User: The target is an RNA 2',3'-cyclic phosphodiesterase from Bacilli: MSGAPHYFIGIHLPEELQNYFSKWQEALTNKLPYKQWYNKKDLHITLKFLGAMEEEKLDMLSESLLSAKNFSSFDIQLGGIGTFGNPTKPRVLWAGVQKNDRLEELHHLVEQRAAQLGFPKENRIYRPHITLAKRWKAHPQEDYTDSLTNIQKQYTETKIMHVGEVIVFQIHPGRKQKYEPVKTYVLRKVSNS

The starting design is a 63-residue minibinder: MLKLGDNDGELYEVDFYIKNGEKRVSYKDPDGETADVTLDEFVDEVFGNAYAYAEAILEDYLQ

In silico complex, binder last:
């Protein structure tokens, strides 16, 4: 990995929802054997990972993303627990983002603007989520299959989140809070409420 | 073997290869735990929605 700073484009969770999902993390940290639980202030929905870039390319991307200001703000529903990886010892635990056509359109806008600057275009279906924990570390004799099933049945409440900003985050490895907003794009306020 | 930083800058030791037509990744995570998975699974576990980014790096390394 080059020594240049690394970035991603994402959606920040407001403090109320950071606190809400932090309570999920607090309840689950004693039940599931994850090495890393995200700082609540780093909880986010990724739109596109960009990787390393120099300041000039960041400036070009920032200019290209100005069109996000014409995108109308919208609401999404958050909730549910899911996993990535081996279903009996999944390496990633996440809170869900329910399907939303406006979020898919916003993701497409971001993909298009990044592609114009040479960032690789994603071919897989976009799967928005909020990572809560990662890096499974199970004792060899422990089986968490029933616990995972029960947790997924228990954590079904949803919350509405207003998406009013798109943010370019810089990643600071080694910090307690790792993600720094370096550009913020305020979406257009819906006028026909 | 490639050292690859994840979204948090933590280093994975990775080897990318093709077996029976399938793109696969053998990796050691920052805690020393190892796995051998498909490229799709590796991306889900390490990079989330960044399949194209990860694939580009890994295929460039293979060449």
């Amino acid at each position: 990995m080059s020594g240049a700073p690394h970035y991603f484009i994402g959606i920040h969770l407001p403090e109320e929802l950071q606190n809400y999902f932090s309570k999920w993390q607090e309840a689950l940290t004693n039940k599931l054997p994850y090495k890393q639980w995200y700082n609540k202030k780093d909880l986010h929905i990724t739109l596109k990972f960009l990787g390393a870039m120099e300041e000039e390319k960041l400036d070009m991307l920032s200019e290209s993303l100005l069109s996000a200001k014409n995108f109308s703000s919208f609401d999404i529903q958050l909730g549910g627990i899911g996993t990535f990886g081996n279903p009996t010892k999944p390496r990633v635990l996440w809170a869900g983002v329910q399907k939303n056509d406006r979020l898919e359109e916003l993701h497409h806008l971001v993909e298009q603007r990044a592609a114009q600057l040479g960032f690789p275009k994603e071919n897989r279906i976009y799967r928005p989520h909020i990572t809560l924990a990662k890096r499974w570390k199970a004792h060899p004799q422990e089986d968490y299959t029933d616990s995972l099933t029960n947790i997924q049945k228990q954590y079904t409440e949803t919350k509405i989140m207003h998406v009013g900003e798109v943010i370019v985050f810089q990643i600071h490895p080694g910090r307690k809070q790792k993600y720094e907003p370096v550009k913020t794009y305020v979406l257009r306020k819906v006028s026909n409420s | 073997m490639l050292k690859l930083g994840d979204n948090d800058g933590e280093l994975y030791e990775v080897d990318f290869y093709i077996k029976n037509g399938e793109k696969r990744v053998s990796y050691k995570d920052p805690d020393g735990e190892t796995a051998d998975v498909t490229l799709d699974e590796f991306v889900d576990e390490v990079f989330g929605n960044a399949y194209a980014y990860a694939e580009a790096i890994l295929e460039d390394y293979l060449q």

Where do they meet?

Expert: The binder's acidic side chains face the target's R91, R124, R127, K134 and R135. Binder residues 48 to 53, running from a loop into helix 2, lie against the target's F49 and its loop from P120 to R127. All structures and binding effects here are computed, not measured. Each mutant is compared with the template, the best design so far.

User: What does K28I, in strand 3, do?

Expert: Predicted binding is essentially unchanged. Neither lysine nor isoleucine makes lasting contact with the target, and the template keeps K28.

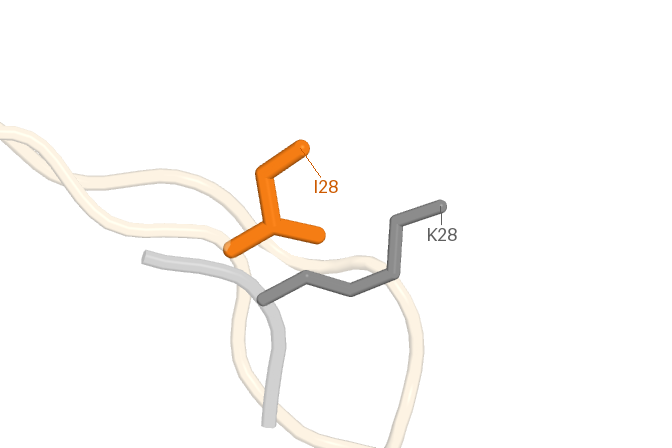
K28I, with no target residue near enough to draw; close-ups show old side chains in gray, new in orange and target residues in blue. These views use one predicted model apiece and draw its polar contacts as dashes; the discussion ignores those that don't recur across predictions.

User: And the loop mutations D31E and A50R together?

Expert: The modelled interface deteriorates sharply, leaving no reliable pose. In the template, D31 touches the target's K35 and forms a salt bridge with R135, while A50 rests on target F49. Either mutation could be responsible, and neither is kept.

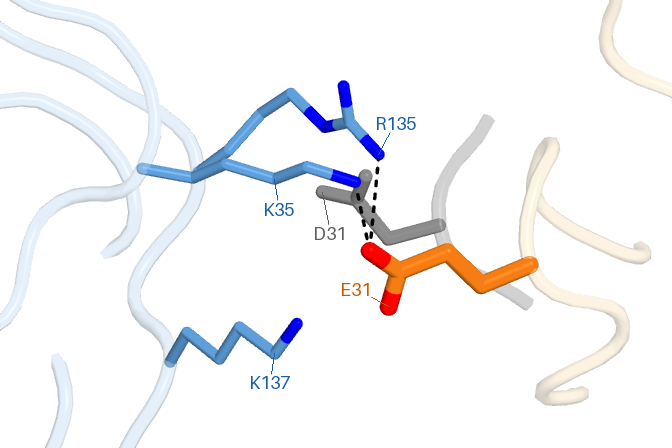
D31E with target K35, R135 and K137.

User: What about A50I alone?

Expert: Predicted binding is far weaker, again without a dependable pose. Alanine's methyl group may fill all the room beside target F49. Crowding would fit arginine too, so the previous result need not involve D31E.

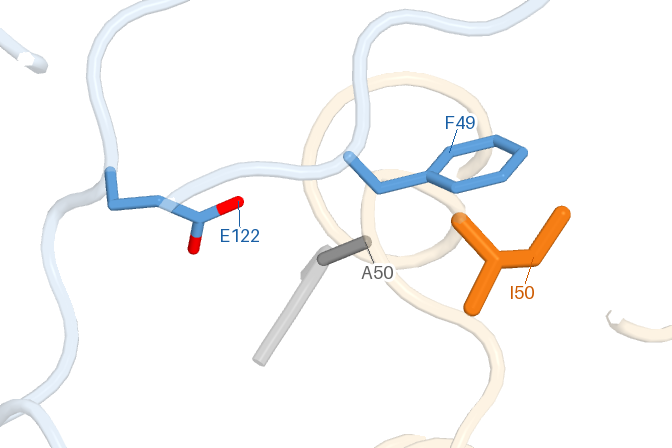
A50I laid onto the template's pose, with target F49 and E122.

User: How does E10D, in strand 2, fare?

Expert: Predicted affinity rises. Glutamate pairs with target R135, whereas aspartate pairs with K134 as well. The shorter side chain may hold its charge better between these basic neighbours. Binder V43 also settles against target R124. This mutant becomes the template.

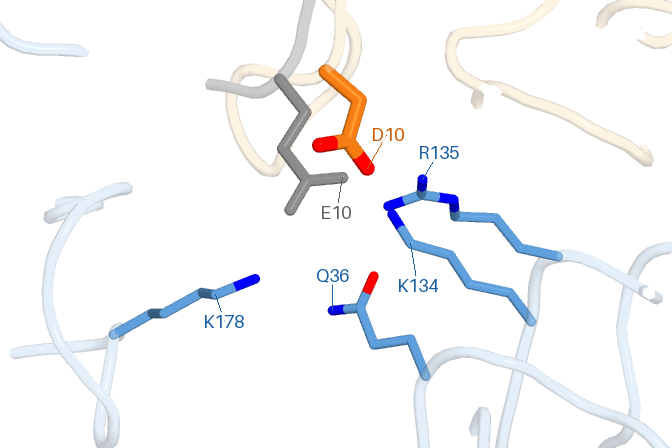
E10D with target Q36, K134, R135 and K178.

User: And G5A, in strand 1?

Expert: It is predicted to stabilize the complex, and is carried forward. Neither residue has a steady target contact. Elsewhere, binder Y53 gains a backbone hydrogen bond to target E122, while V43 eases away from R124. Alanine may stiffen the strand, but the contacts offer no direct explanation.

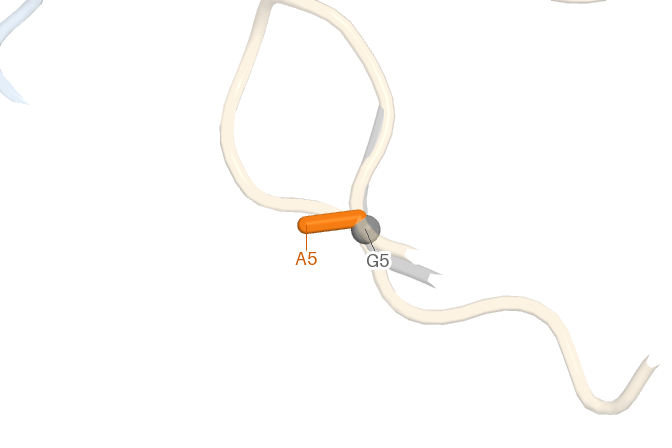
G5A, with no target residue near enough to draw.

User: What happens with V43G, in helix 1?

Expert: Predicted binding is weaker, so V43 stays. Valine only grazes target R124, yet without it binder G48, N49 and A50 lose contacts with target R124, Y126 and F49 respectively, despite some new packing elsewhere. Glycine may loosen the helix that positions this loop.

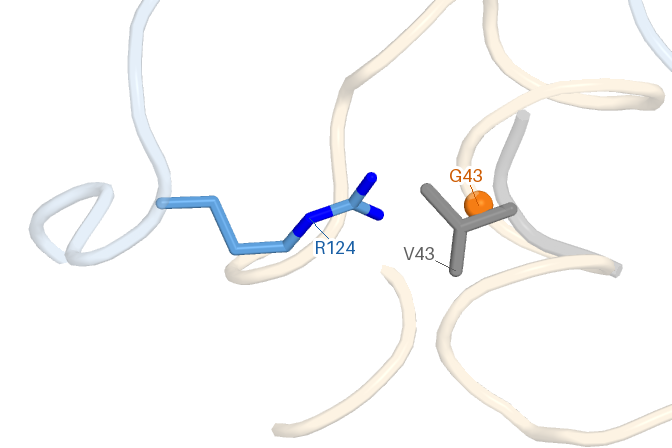
V43G with target R124.

User: And A52Y, in helix 2?

Expert: Predicted affinity falls steeply, and A52 stays. Alanine nestles against the target's P120 and E122, with a backbone hydrogen bond to E122. Tyrosine retains only P120, and binder G48 and N49 lose their hydrogen bonds to the same target loop. The ring probably prevents a close approach.

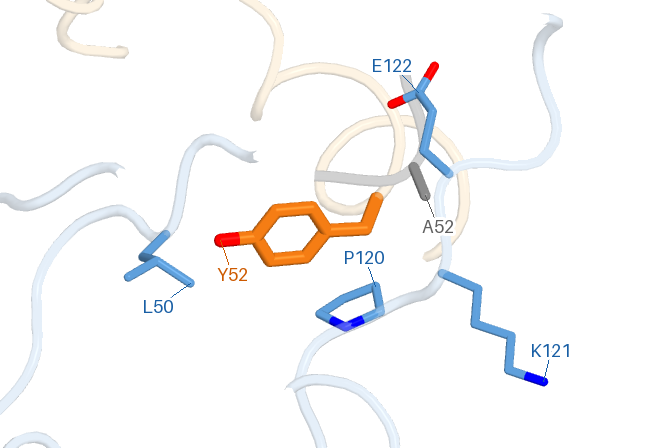
A52Y with target L50, P120, K121 and E122.

User: What does P30E do in the loop after strand 3?

Expert: It is predicted to destabilize the complex greatly, and is dropped. Proline just brushes the target's R91 and R135, and glutamate forms salt bridges with both. However, binder D29 loses its packing on R91, D31 its salt bridge with R135, and G48 its bond to R124. Proline's rigid ring may shape the loop so that its neighbours can engage.

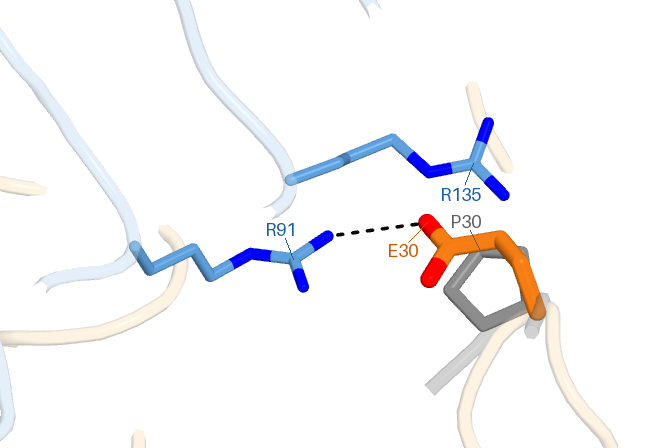
P30E with target R91 and R135.

User: How about E45T, in helix 1?

Expert: The modelled interface deteriorates, so E45 remains. Glutamate lies against the target's G85 and R91, while threonine touches F84 and R91. Binder D10 loses target K134, and G48 its bond to R124. Negative charge near R91 may help even without a salt bridge, and threonine also suits helices less well.

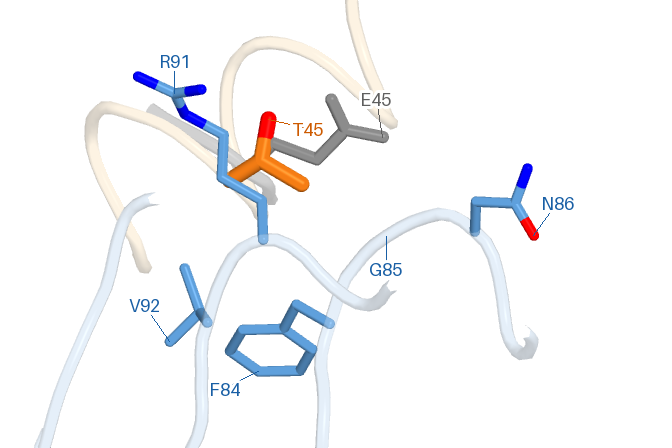
E45T with target F84, G85, N86, R91 and V92.

User: And G48Q, in the loop that follows?

Expert: Predicted binding is stronger. Glutamine preserves the backbone hydrogen bond to target R124 and adds packing against F84 and H129, apparently filling space that glycine leaves empty. Binder D31 also gains a backbone hydrogen bond to target K137. Q48 joins the template.

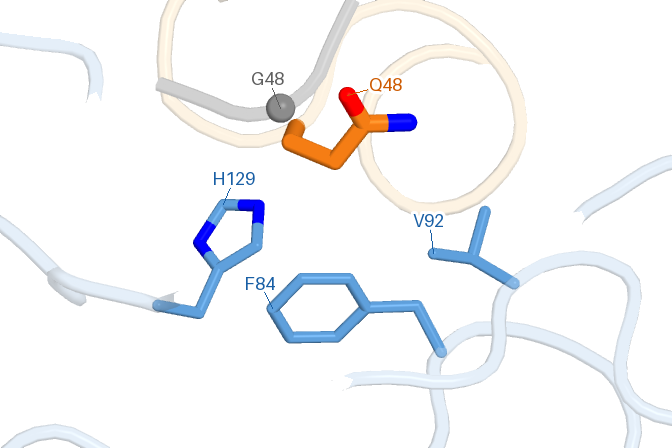
G48Q with target F84, V92 and H129.

User: What if P30E is combined with Q48M?

Expert: Predicted affinity drops a long way, and both are discarded. Methionine packs against the target's F84, V92 and H129 but lacks the backbone bond to R124. E30 finds no steady partner, and binder D29 again loses target R91. Since P30E is very costly alone, methionine's share is unclear.

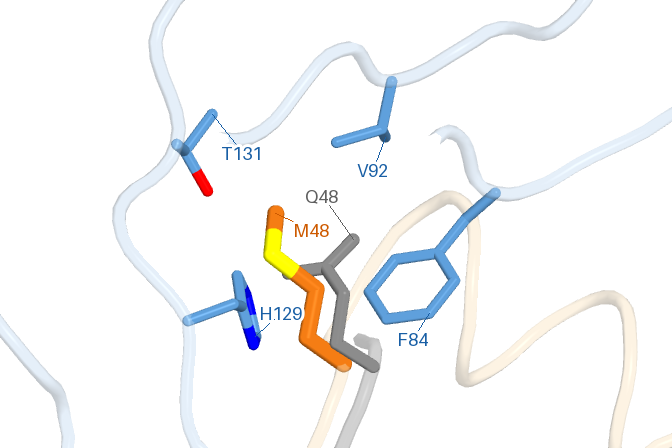
Q48M with target F84, V92, H129 and T131.

User: What about Y53F, in helix 2?

Expert: Predicted binding is weaker, and Y53 stays. Phenylalanine keeps the contacts with target G51 and E122 and even adds F49, while binder D31 loses its bond to target K137. These contacts don't reveal why the hydroxyl should matter.

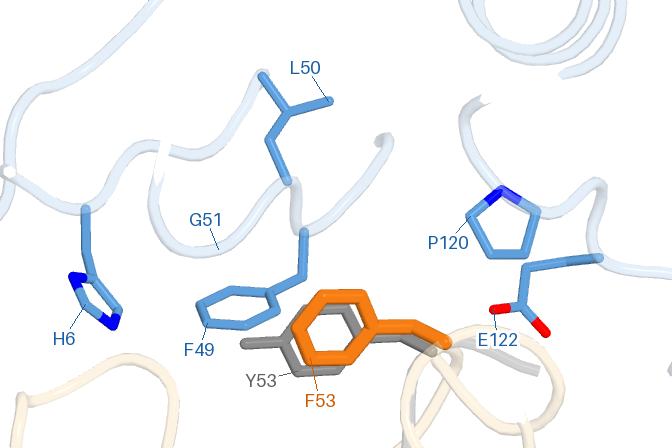
Y53F with target H6, F49, L50, G51, P120 and E122.

User: And E45K?

Expert: The modelled interface deteriorates severely, with no credible pose, so the template stands. Lysine puts a positive charge where glutamate meets target R91, making repulsion a likely cause. That fits the smaller loss with neutral threonine.

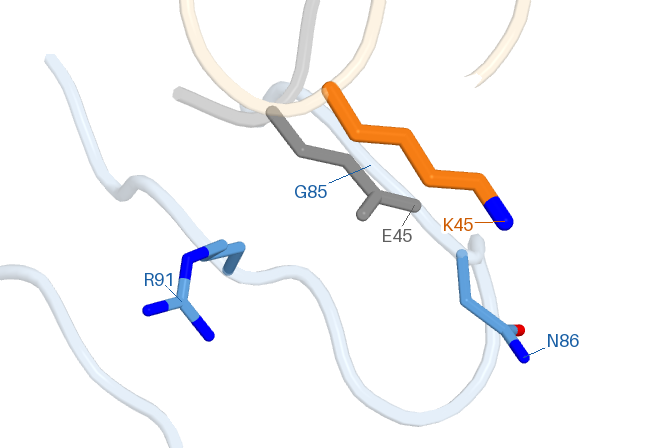
E45K with target G85, N86 and R91.

User: What does D44A do, next door?

Expert: Predicted affinity falls, and D44 is retained. Aspartate forms salt bridges with the target's R124 and R127, whereas alanine merely skims F84. Binder Q48 finds hydrogen bonds to target H129 and T131 but loses its backbone bond to R124. The arginines seem to need an acidic partner here.

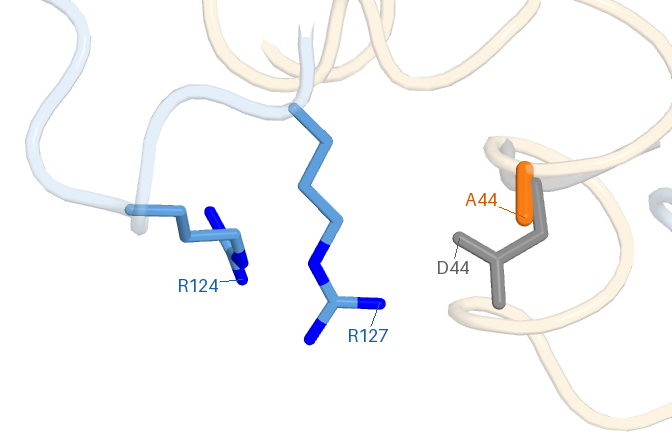
D44A with target R124 and R127.

User: How do D8E, in a loop, and D40S, in helix 1, fare together?

Expert: The pair is predicted to stabilize the complex, and both enter the template. The longer E8 keeps the salt bridge with target K134 and adds K178, trading hydrogen bonds with Y38 and Y179 for one with Q36. S40 hydrogen-bonds to target R124 in place of a salt bridge. Binder N7 gains a backbone bond to target Y179, while contacts with K137 disappear. Neither mutation appears alone, so the credit can't be divided.

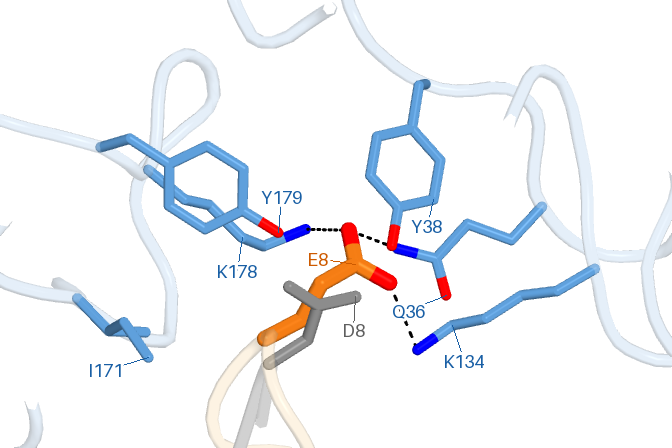
D8E with target Q36, Y38, K134, I171, K178 and Y179.

User: And Y12E, in strand 2, with Y53W?

Expert: Predicted binding is much weaker, with no trustworthy pose, and neither is kept. In the template, Y12 packs against and hydrogen-bonds to target R91, while Y53 lies on target F49 and G51. Losing the ring at 12, crowding at 53, or both could explain it.

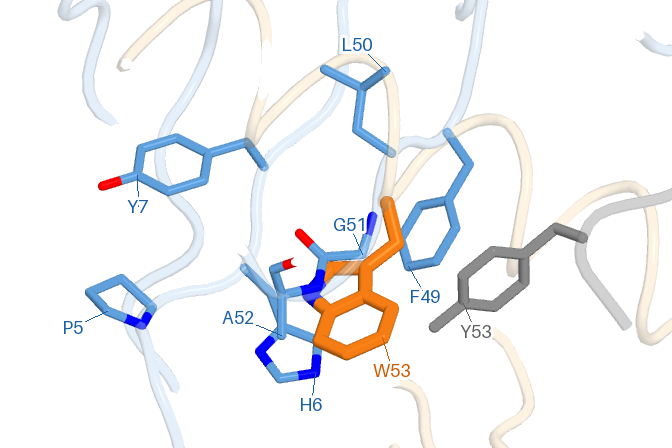
Y53W laid onto the template's pose, with target P5, H6, Y7, F49, L50, G51 and A52.

User: What about D44E?

Expert: The modelled interface deteriorates, so D44 stays. Glutamate holds target R127 and touches F84 but gives up R124, and binder Q48 also loses its bond to R124. Taken with D44A, this suggests that both charge and length matter.

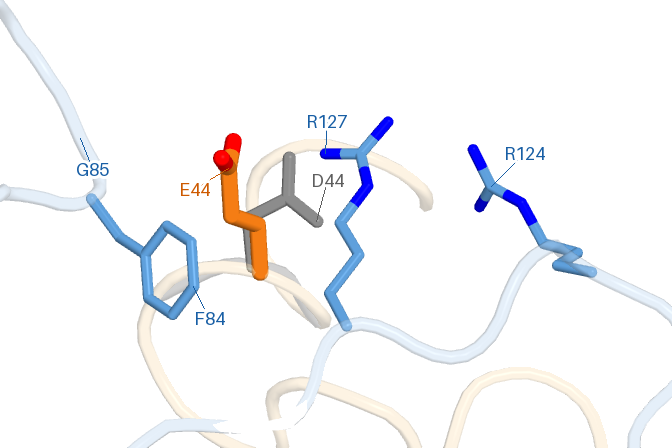
D44E with target F84, G85, R124 and R127.

User: Which design is best overall?

Expert: The one carrying G5A, D8E, E10D, D40S and G48Q: MLKLADNEGDLYEVDFYIKNGEKRVSYKDPDGETADVTLSEFVDEVFQNAYAYAEAILEDYLQ

Its predicted binding is far stronger than the starting design's, and its interface is modelled with confidence.

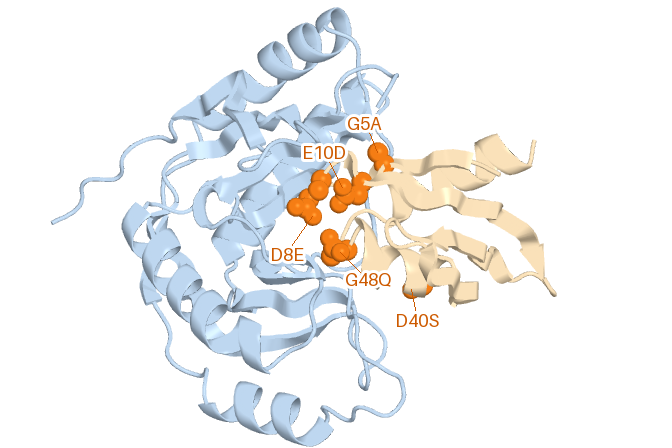
The final complex, with the target pale blue, the binder pale orange and side chains that differ from the start as orange spheres.

User: So what does this target want from a binder?

Expert: The predictions favor well-placed acids against its basic surface: aspartate at binder position 44 for target R124 and R127, aspartate at 10 near K134 and R135, and glutamate at 45 beside R91. In the best model, binder D6, E8, Y12, D29 and D31 also engage the target's basic residues, though their individual worth is unresolved.

They also favor a close fit along the target loop from P120 to R127, held by backbone hydrogen bonds involving binder residues 48, 49 and 51 to 53. That means glutamine at 48 against target F84 and H129, small alanines at 50 and 52, and tyrosine at 53. Alanine at 5, proline at 30 and valine at 43 seem to help through the binder's own shape.

The changes to avoid, on these predictions, are bulk at 50 or 52, positive charge at 45, removing or lengthening the acid at 44, glycine at 43, and trading the proline at 30 for new salt bridges at its neighbours' expense.